# A nanobody against an archaeal core-binding domain

The target is a core-binding (CB) domain-containing protein from a Candidatus Bathyarchaeota archaeon, and the sequence used may be just one domain of it. The binder is a 113-residue nanobody.

Target: MGRAKYGYLLQDIDIKRWYENVARGSEVTADVYLRRLGAFCKHFKLKPKRLVALGEDELYNLLLDYVSALERAGRAGSYIESALKAVKSWLAHNGIEIRRRIKIRGARDTPSLTVDQNFRGMIP

Starting design: DVQLVESGGGLVQPGGSLRLSCAASESIIKKHGMAWYRQGPGEQRELVAVILRSGGTDYADSVKGRFTISRDNAKNMVYLLMSNLRPEDTAVYYCNRGNNKPWGQGTQVTVSS

Modelled complex:
Amino acid sequence: MGRAKYGYLLQDIDIKRWYENVARGSEVTADVYLRRLGAFCKHFKLKPKRLVALGEDELYNLLLDYVSALERAGRAGSYIESALKAVKSWLAHNGIEIRRRIKIRGARDTPSLTVDQNFRGMIP
Amino acid sequence: DVQLVESGGGLVQPGGSLRLSCAASESIIKKHGMAWYRQGPGEQRELVAVILRSGGTDYADSVKGRFTISRDNAKNMVYLLMSNLRPEDTAVYYCNRGNNKPWGQGTQVTVSS
Repeated sequence: MGRAKYGYLLQDIDIKRWYENVARGSEVTADVYLRRLGAFCKHFKLKPKRLVALGEDELYNLLLDYVSALERAGRAGSYIESALKAVKSWLAHNGIEIRRRIKIRGARDTPSLTVDQNFRGMIP
Repeated sequence: DVQLVESGGGLVQPGGSLRLSCAASESIIKKHGMAWYRQGPGEQRELVAVILRSGGTDYADSVKGRFTISRDNAKNMVYLLMSNLRPEDTAVYYCNRGNNKPWGQGTQVTVSS
């Protein structure tokens, strides 16, 4: 029941616009991002649009706290990375950039993807 | 450094209305989401309403249907129209572009018979 759990979020036009924009790059990514954003917001009992009203320091601290909570719950680093990417994607859609880096135990920092690294994955 | 000045508060009877205004010193309102917060006596500051850059809005459950956030980008103004006011709406109201310092002085709203 992947997308169905948080599908109600798409009833909000602002969230739907974000989702559809991500989906232009990858529908799989958009579905993952929706689930991760939903879980983040549920964890803190915040609605996605209310995140936009938080200060940049407060948002950074929430992201740090979420990483710590997910690590204590035994989540894989790749899951935690996708959660951060999803929340940051929503924030960026609303003009908010979290510039300070957030490290995750047991996961590599997100590397820059290059054409060489994408060579085997480029499928028309 | 951006300064935000809240105004429009006052004493009002239950069921009454007020319009709060937030003036920005620079043209930042169109670049960011803006929000109203309130802080009652002995309480933590809480989010009341938010307006996104897109114009989309959201409200705390306690004020939904009674309060309307809006903005005028040309005038660098954000507004909070408060209707059907209740005693529990009594608080100092602040506007900000997130929970970032500095906060303005706020504007007091008192709802009392």

Residues are numbered sequentially along each chain, not by an antibody scheme. All structures and outcomes here are computed, and none is measured in an assay.

The starting design rests on target helices and adjoining loops. Its CDR2 reaches target D14, K49, V52 and N94, and forms salt bridges with K47 and R50. From the framework, Y37 hydrogen-bonds to the backbone of target A53, while L47 lies against target R50 and A53. CDR3 adds hydrogen bonds to target A53, E56 and E58. This design is the first running best.

## G98->T

Binder G98, in CDR3, grazes target A53, L54 and G55. With threonine there, predicted binding holds about steady versus the running best. The mutant has no reliable pose to interpret, and glycine stays.

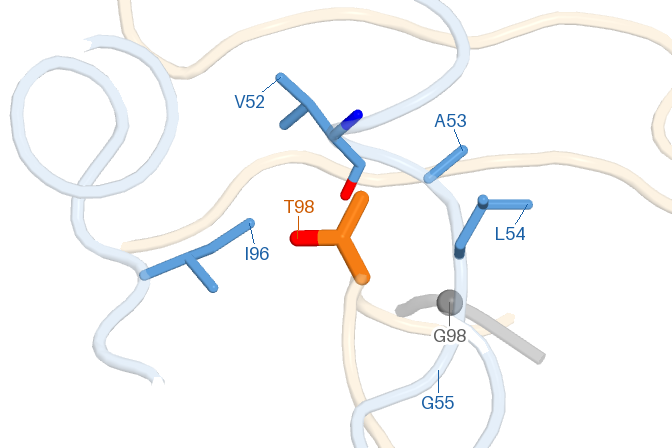
G98->T near target A53, L54 and G55, with the old side chain gray, the new one orange and target residues blue. The close-ups each come from a single predicted structure, whose polar contacts are dashed; the discussion ignores those that don't recur across predictions.

## L52->S, S54->G and T57->I

In CDR2, L52 lies against target D14, K49 and V52, S54 hydrogen-bonds to D14, and the T57 backbone bonds to K49. In the triple mutant, predicted recognition is poorer than in the running best. Its placement is uncertain, and no single mutation can be blamed.

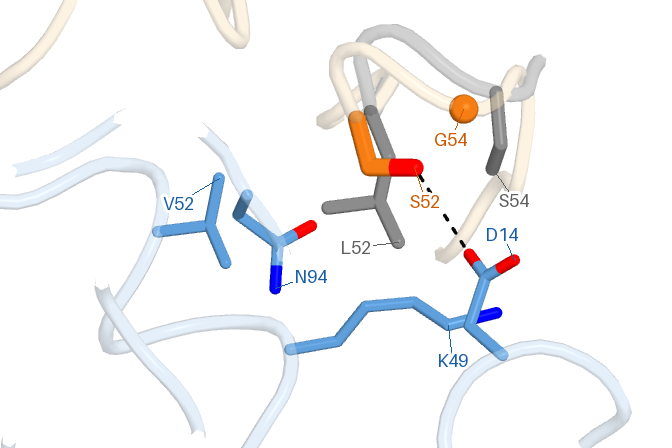
L52->S and S54->G near target D14, K49, V52 and N94.

## S54->Y, G56->P and D58->N

Binder S54 bonds to target D14, G56 brushes target D14 and K49, and D58 pairs with target K47 and R50. If the binder undergoes all three mutations, the complex is expected to form less readily. Added bulk, a constrained backbone and lost charge could each contribute, and no dependable structure separates them.

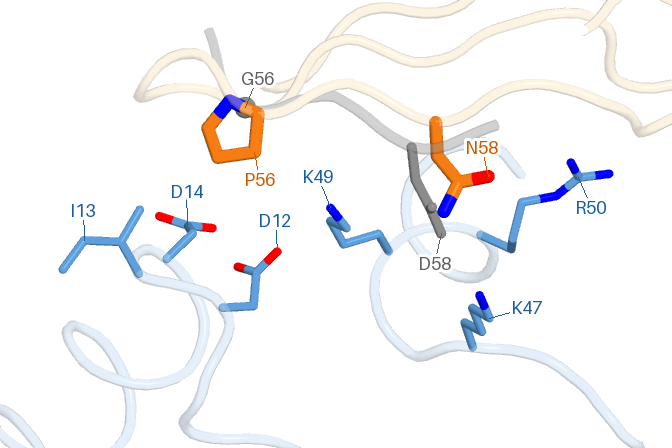
D58->N and G56->P near target D14, K47, K49 and R50.

## G56->T

Binder G56 makes only glancing contact with target D14 and K49. Threonine here weakens predicted affinity. The new contacts are unresolved, but CDR2, as it sits in this design, may have little room for a side chain.

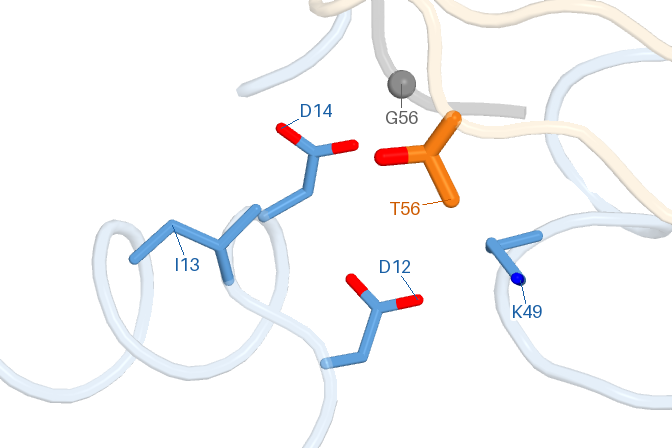
G56->T near target D12, I13, D14 and K49.

## G56->Y

The same glycine, beside target D14 and K49, becomes an aromatic residue. Modelled binding deteriorates versus the running best. No clear pose emerges, though crowding in the present loop arrangement would again fit.

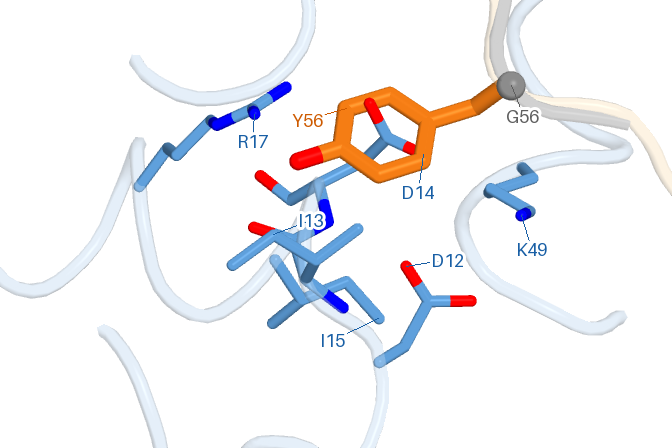
G56->Y laid onto the earlier design's pose, near target D12, D14, R17 and K49.

## G33->R, T57->P and G98->S

G33 in CDR1 skims target V52, binder T57 bonds through its backbone to target K49, and binder G98 borders target A53 to G55. In this mutant, computed recognition is poorer than in the running best. Arginine adds bulk and proline removes a backbone NH, but with an unsettled pose and simultaneous mutations, the cause remains open.

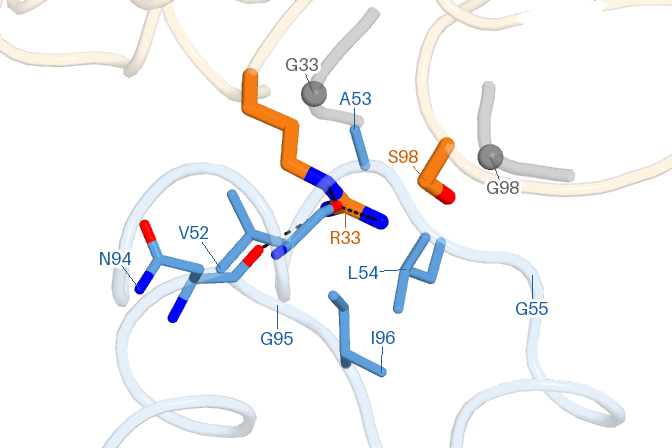
G33->R and G98->S near target V52, A53, G55 and N94.

## D58->N

Binder D58 lies against target K47 and K49 and forms salt bridges with K47 and R50. If it becomes asparagine, the complex is predicted to form less readily. The geometry is uncertain, but asparagine is nearly the same size, which points to the missing charge.

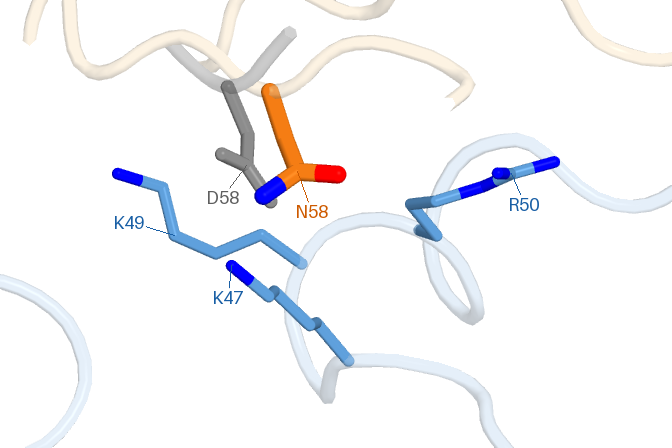
D58->N near target K47, K49 and R50.

## N99->S

N99 in CDR3 shares a backbone hydrogen bond with target A53 and also bonds to target E58. Serine weakens predicted affinity. Its shorter side chain may support this polar contact less well, although no trustworthy pose confirms that.

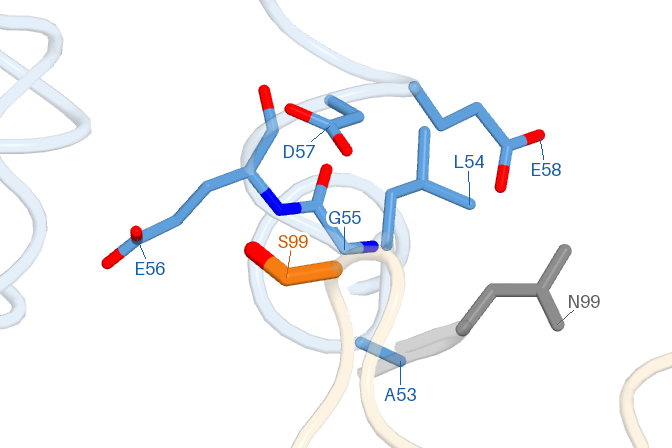
N99->S laid onto the earlier design's pose, near target A53, E56 and E58.

## D58->W

Tryptophan replaces the binder aspartate that pairs with target K47 and R50. Predicted binding deteriorates versus the running best. The mutant cannot be placed reliably, but the amide and the aromatic ring together suggest that this basic patch prefers an acid.

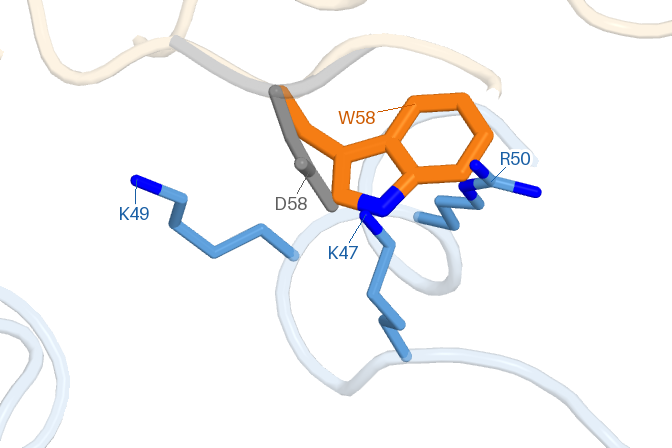
D58->W laid onto the earlier design's pose, near target K47, K49 and R50.

## L52->N

Binder L52 sits against target D14, K49 and V52. In the L52->N mutant, modelled recognition is poorer than in the running best. Its contacts are unknown, but asparagine may give up leucine's packing without placing a polar group where it can compensate.

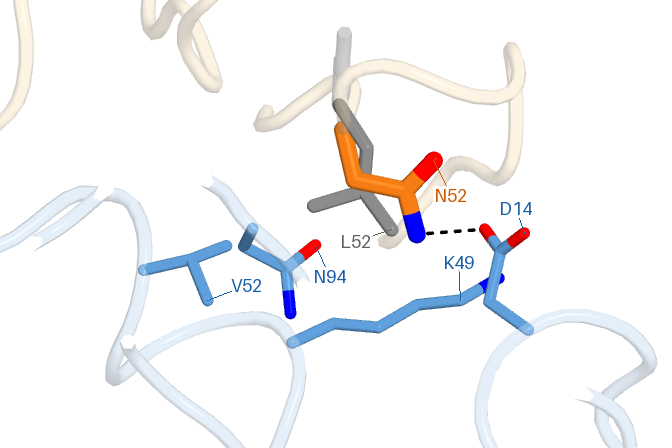
L52->N near target D14, K49, V52 and N94.

## G98->N

Binder G98 has only light contact with target A53, L54 and G55. If it becomes asparagine, the complex is expected to form about as readily. N98 meets target I96, while binder D58 loses its packing against target K47, so gain and loss may cancel. The starting design remains the running best.

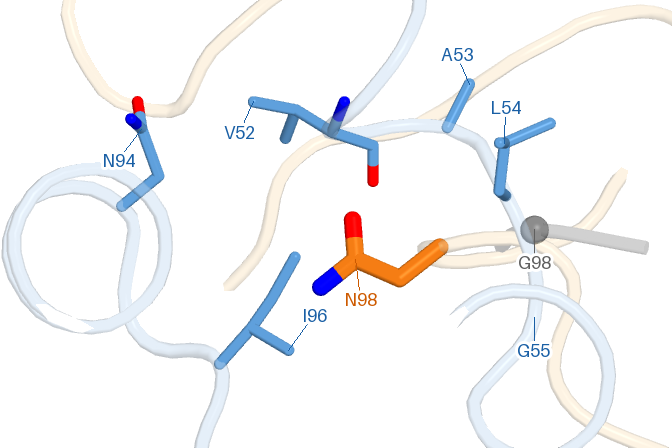
G98->N near target A53, L54, G55 and I96.

## K31->R, L52->T and S54->G

K31 in CDR1 has no steady target contact. Binder L52 lies against target D14, K49 and V52, and binder S54 bonds to D14. Together the mutations greatly improve predicted affinity, and all three are carried forward.

T52 hydrogen-bonds to target D14 and nestles against target K49 and W90, while the G54 backbone bonds to target D14 and R17. R31 only grazes target N94 and G95, but binder H32 now engages G95, and binder G33 pairs backbones with N94.

Threonine, with both a hydroxyl and a methyl, may suit this partly polar site and let both loops settle. No mutation is isolated, however, and S54->G also appeared in a combination that fared worse.

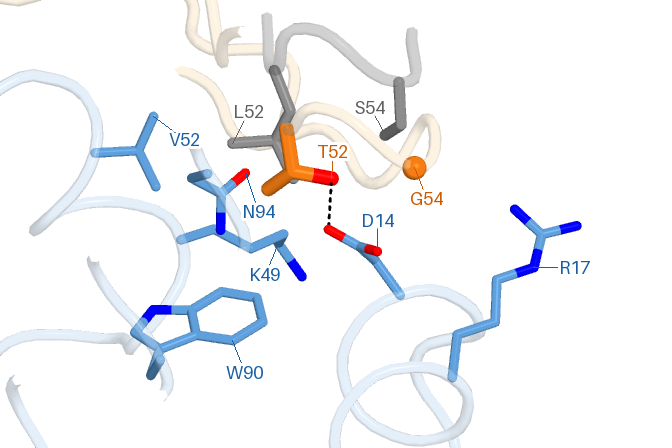
L52->T and S54->G near target D14, R17, K49 and W90.

## G33->A

Binder G33 now shares a backbone hydrogen bond with target N94. With alanine, predicted binding improves over the running best, and the mutation is kept. A33 retains that bond and adds packing against target V52 and N94, probably by filling a small gap with its methyl. Binder R53 gains a hydrogen bond to target H93, while binder V50 loses contact with target V52.

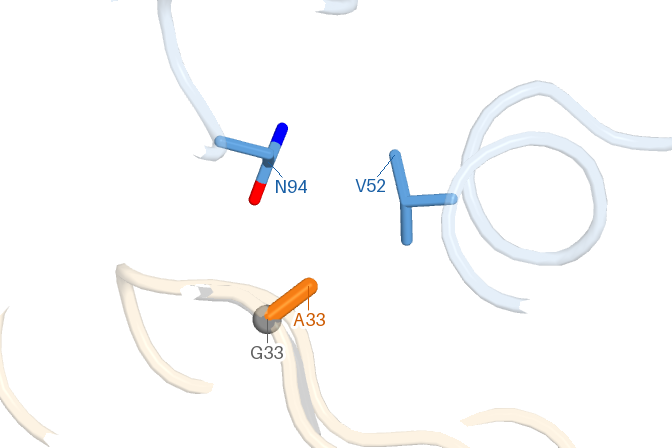
G33->A near target V52 and N94.

## N99->I

Binder N99 holds target A53 backbone to backbone. In the N99->I mutant, computed recognition is far poorer than in the running best. I99 lies against target I96 instead. CDR2 gains some contacts, but binder R53 loses its bond to target H93, and binder G54 its bond to target D14. Such distant changes suggest that the whole binder shifts, so asparagine may help position it.

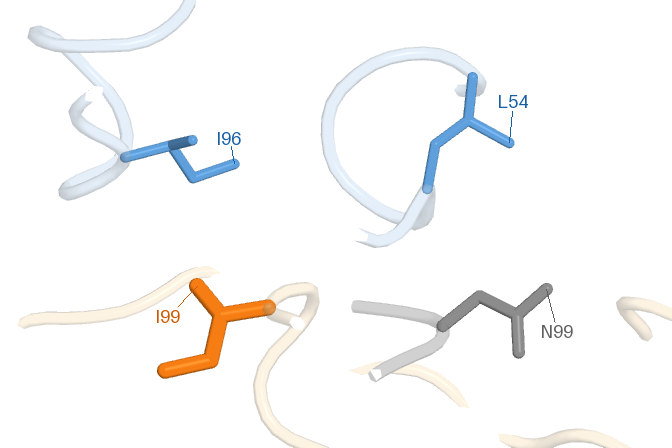
N99->I near target L54 and I96, with the old binder laid onto the new pose.

## A33->S

Binder A33 fits against target V52 and N94 and pairs backbones with N94. If it becomes serine, the complex is predicted to form far less readily. S33 still touches V52 and hydrogen-bonds to N94, but the backbone pairing and packing with N94 disappear, as does the bond from binder R53 to target H93. A hydroxyl seems to disturb a niche suited to a methyl, and alanine stays.

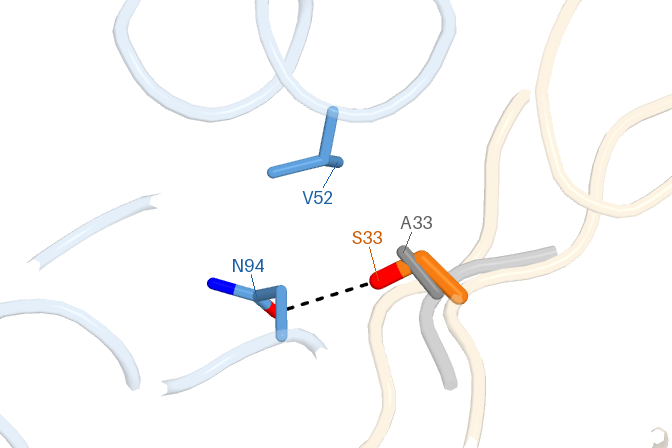
A33->S near target V52 and N94.

## G56->T alongside R31, A33, T52 and G54

Binder G56 now brushes target D12 and K49. Threonine improves predicted affinity and joins the running best. T56 touches and hydrogen-bonds to target D12, and binder D58 gains packing against target K49. The same mutation was unfavorable in the starting design, so the intervening mutations have probably repositioned CDR2 to give threonine a partner.

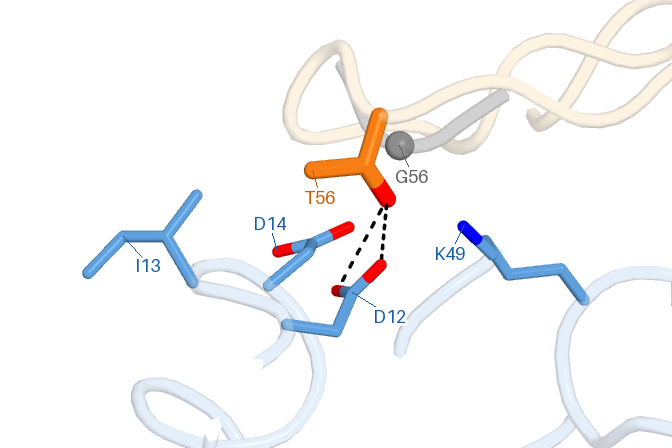
G56->T near target D12, I13, D14 and K49.

## V50->Y

V50 in CDR2 rests on target A53. With tyrosine, modelled binding deteriorates sharply versus the running best, and valine stays. There is no credible pose, but the ring is probably too large for a spot where binder Y37, L47 and N99 also converge.

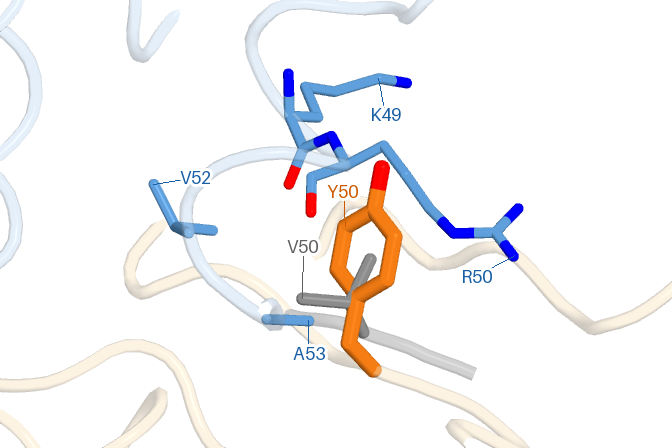
V50->Y near target K49, R50, V52 and A53.

## The resulting design

The overall best carries K31->R, G33->A, L52->T, S54->G and G56->T. Its interface is modelled with confidence, and its predicted binding is far better than that of the starting design.

Final design: DVQLVESGGGLVQPGGSLRLSCAASESIIKRHAMAWYRQGPGEQRELVAVITRGGTTDYADSVKGRFTISRDNAKNMVYLLMSNLRPEDTAVYYCNRGNNKPWGQGTQVTVSS

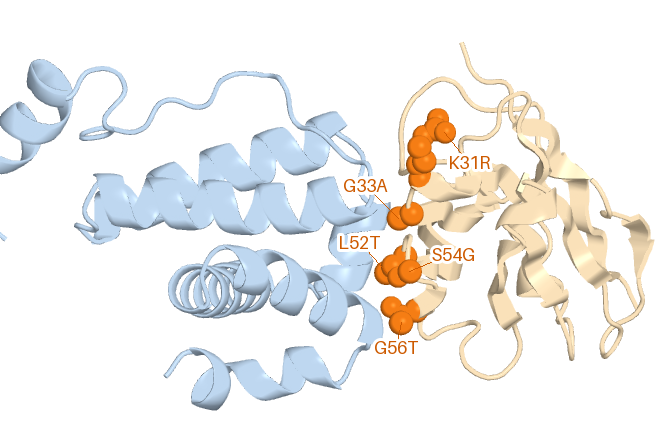
The final complex, with the target pale blue, the binder pale orange and side chains that differ from the start as orange spheres.

## What this target wants

The predictions favor a CDR2 that matches the target's charged surface: an acid at binder position 58 for target K47 and R50, and T52 with G54, adopted together with R31, for target D14 and R17. In that setting, with A33 also present, threonine at 56 reaches target D12.

They also favor compact nonpolar side chains, with alanine at binder position 33 against target V52 and N94, and valine at 50 against target A53. Asparagine is preferred at 99, where the backbone bonds to A53. Binder H32, Y37, R53, T57, Y59 and N100 supply further hydrogen bonds, though none is tested alone. Position 98 tolerates threonine or asparagine in the starting design without gain.

The predictions argue against removing the charge at binder position 58, and against a large ring at 50, asparagine at 52, serine at 33, and serine or isoleucine at 99. A side chain at 56 has to be judged in the context of the surrounding loops.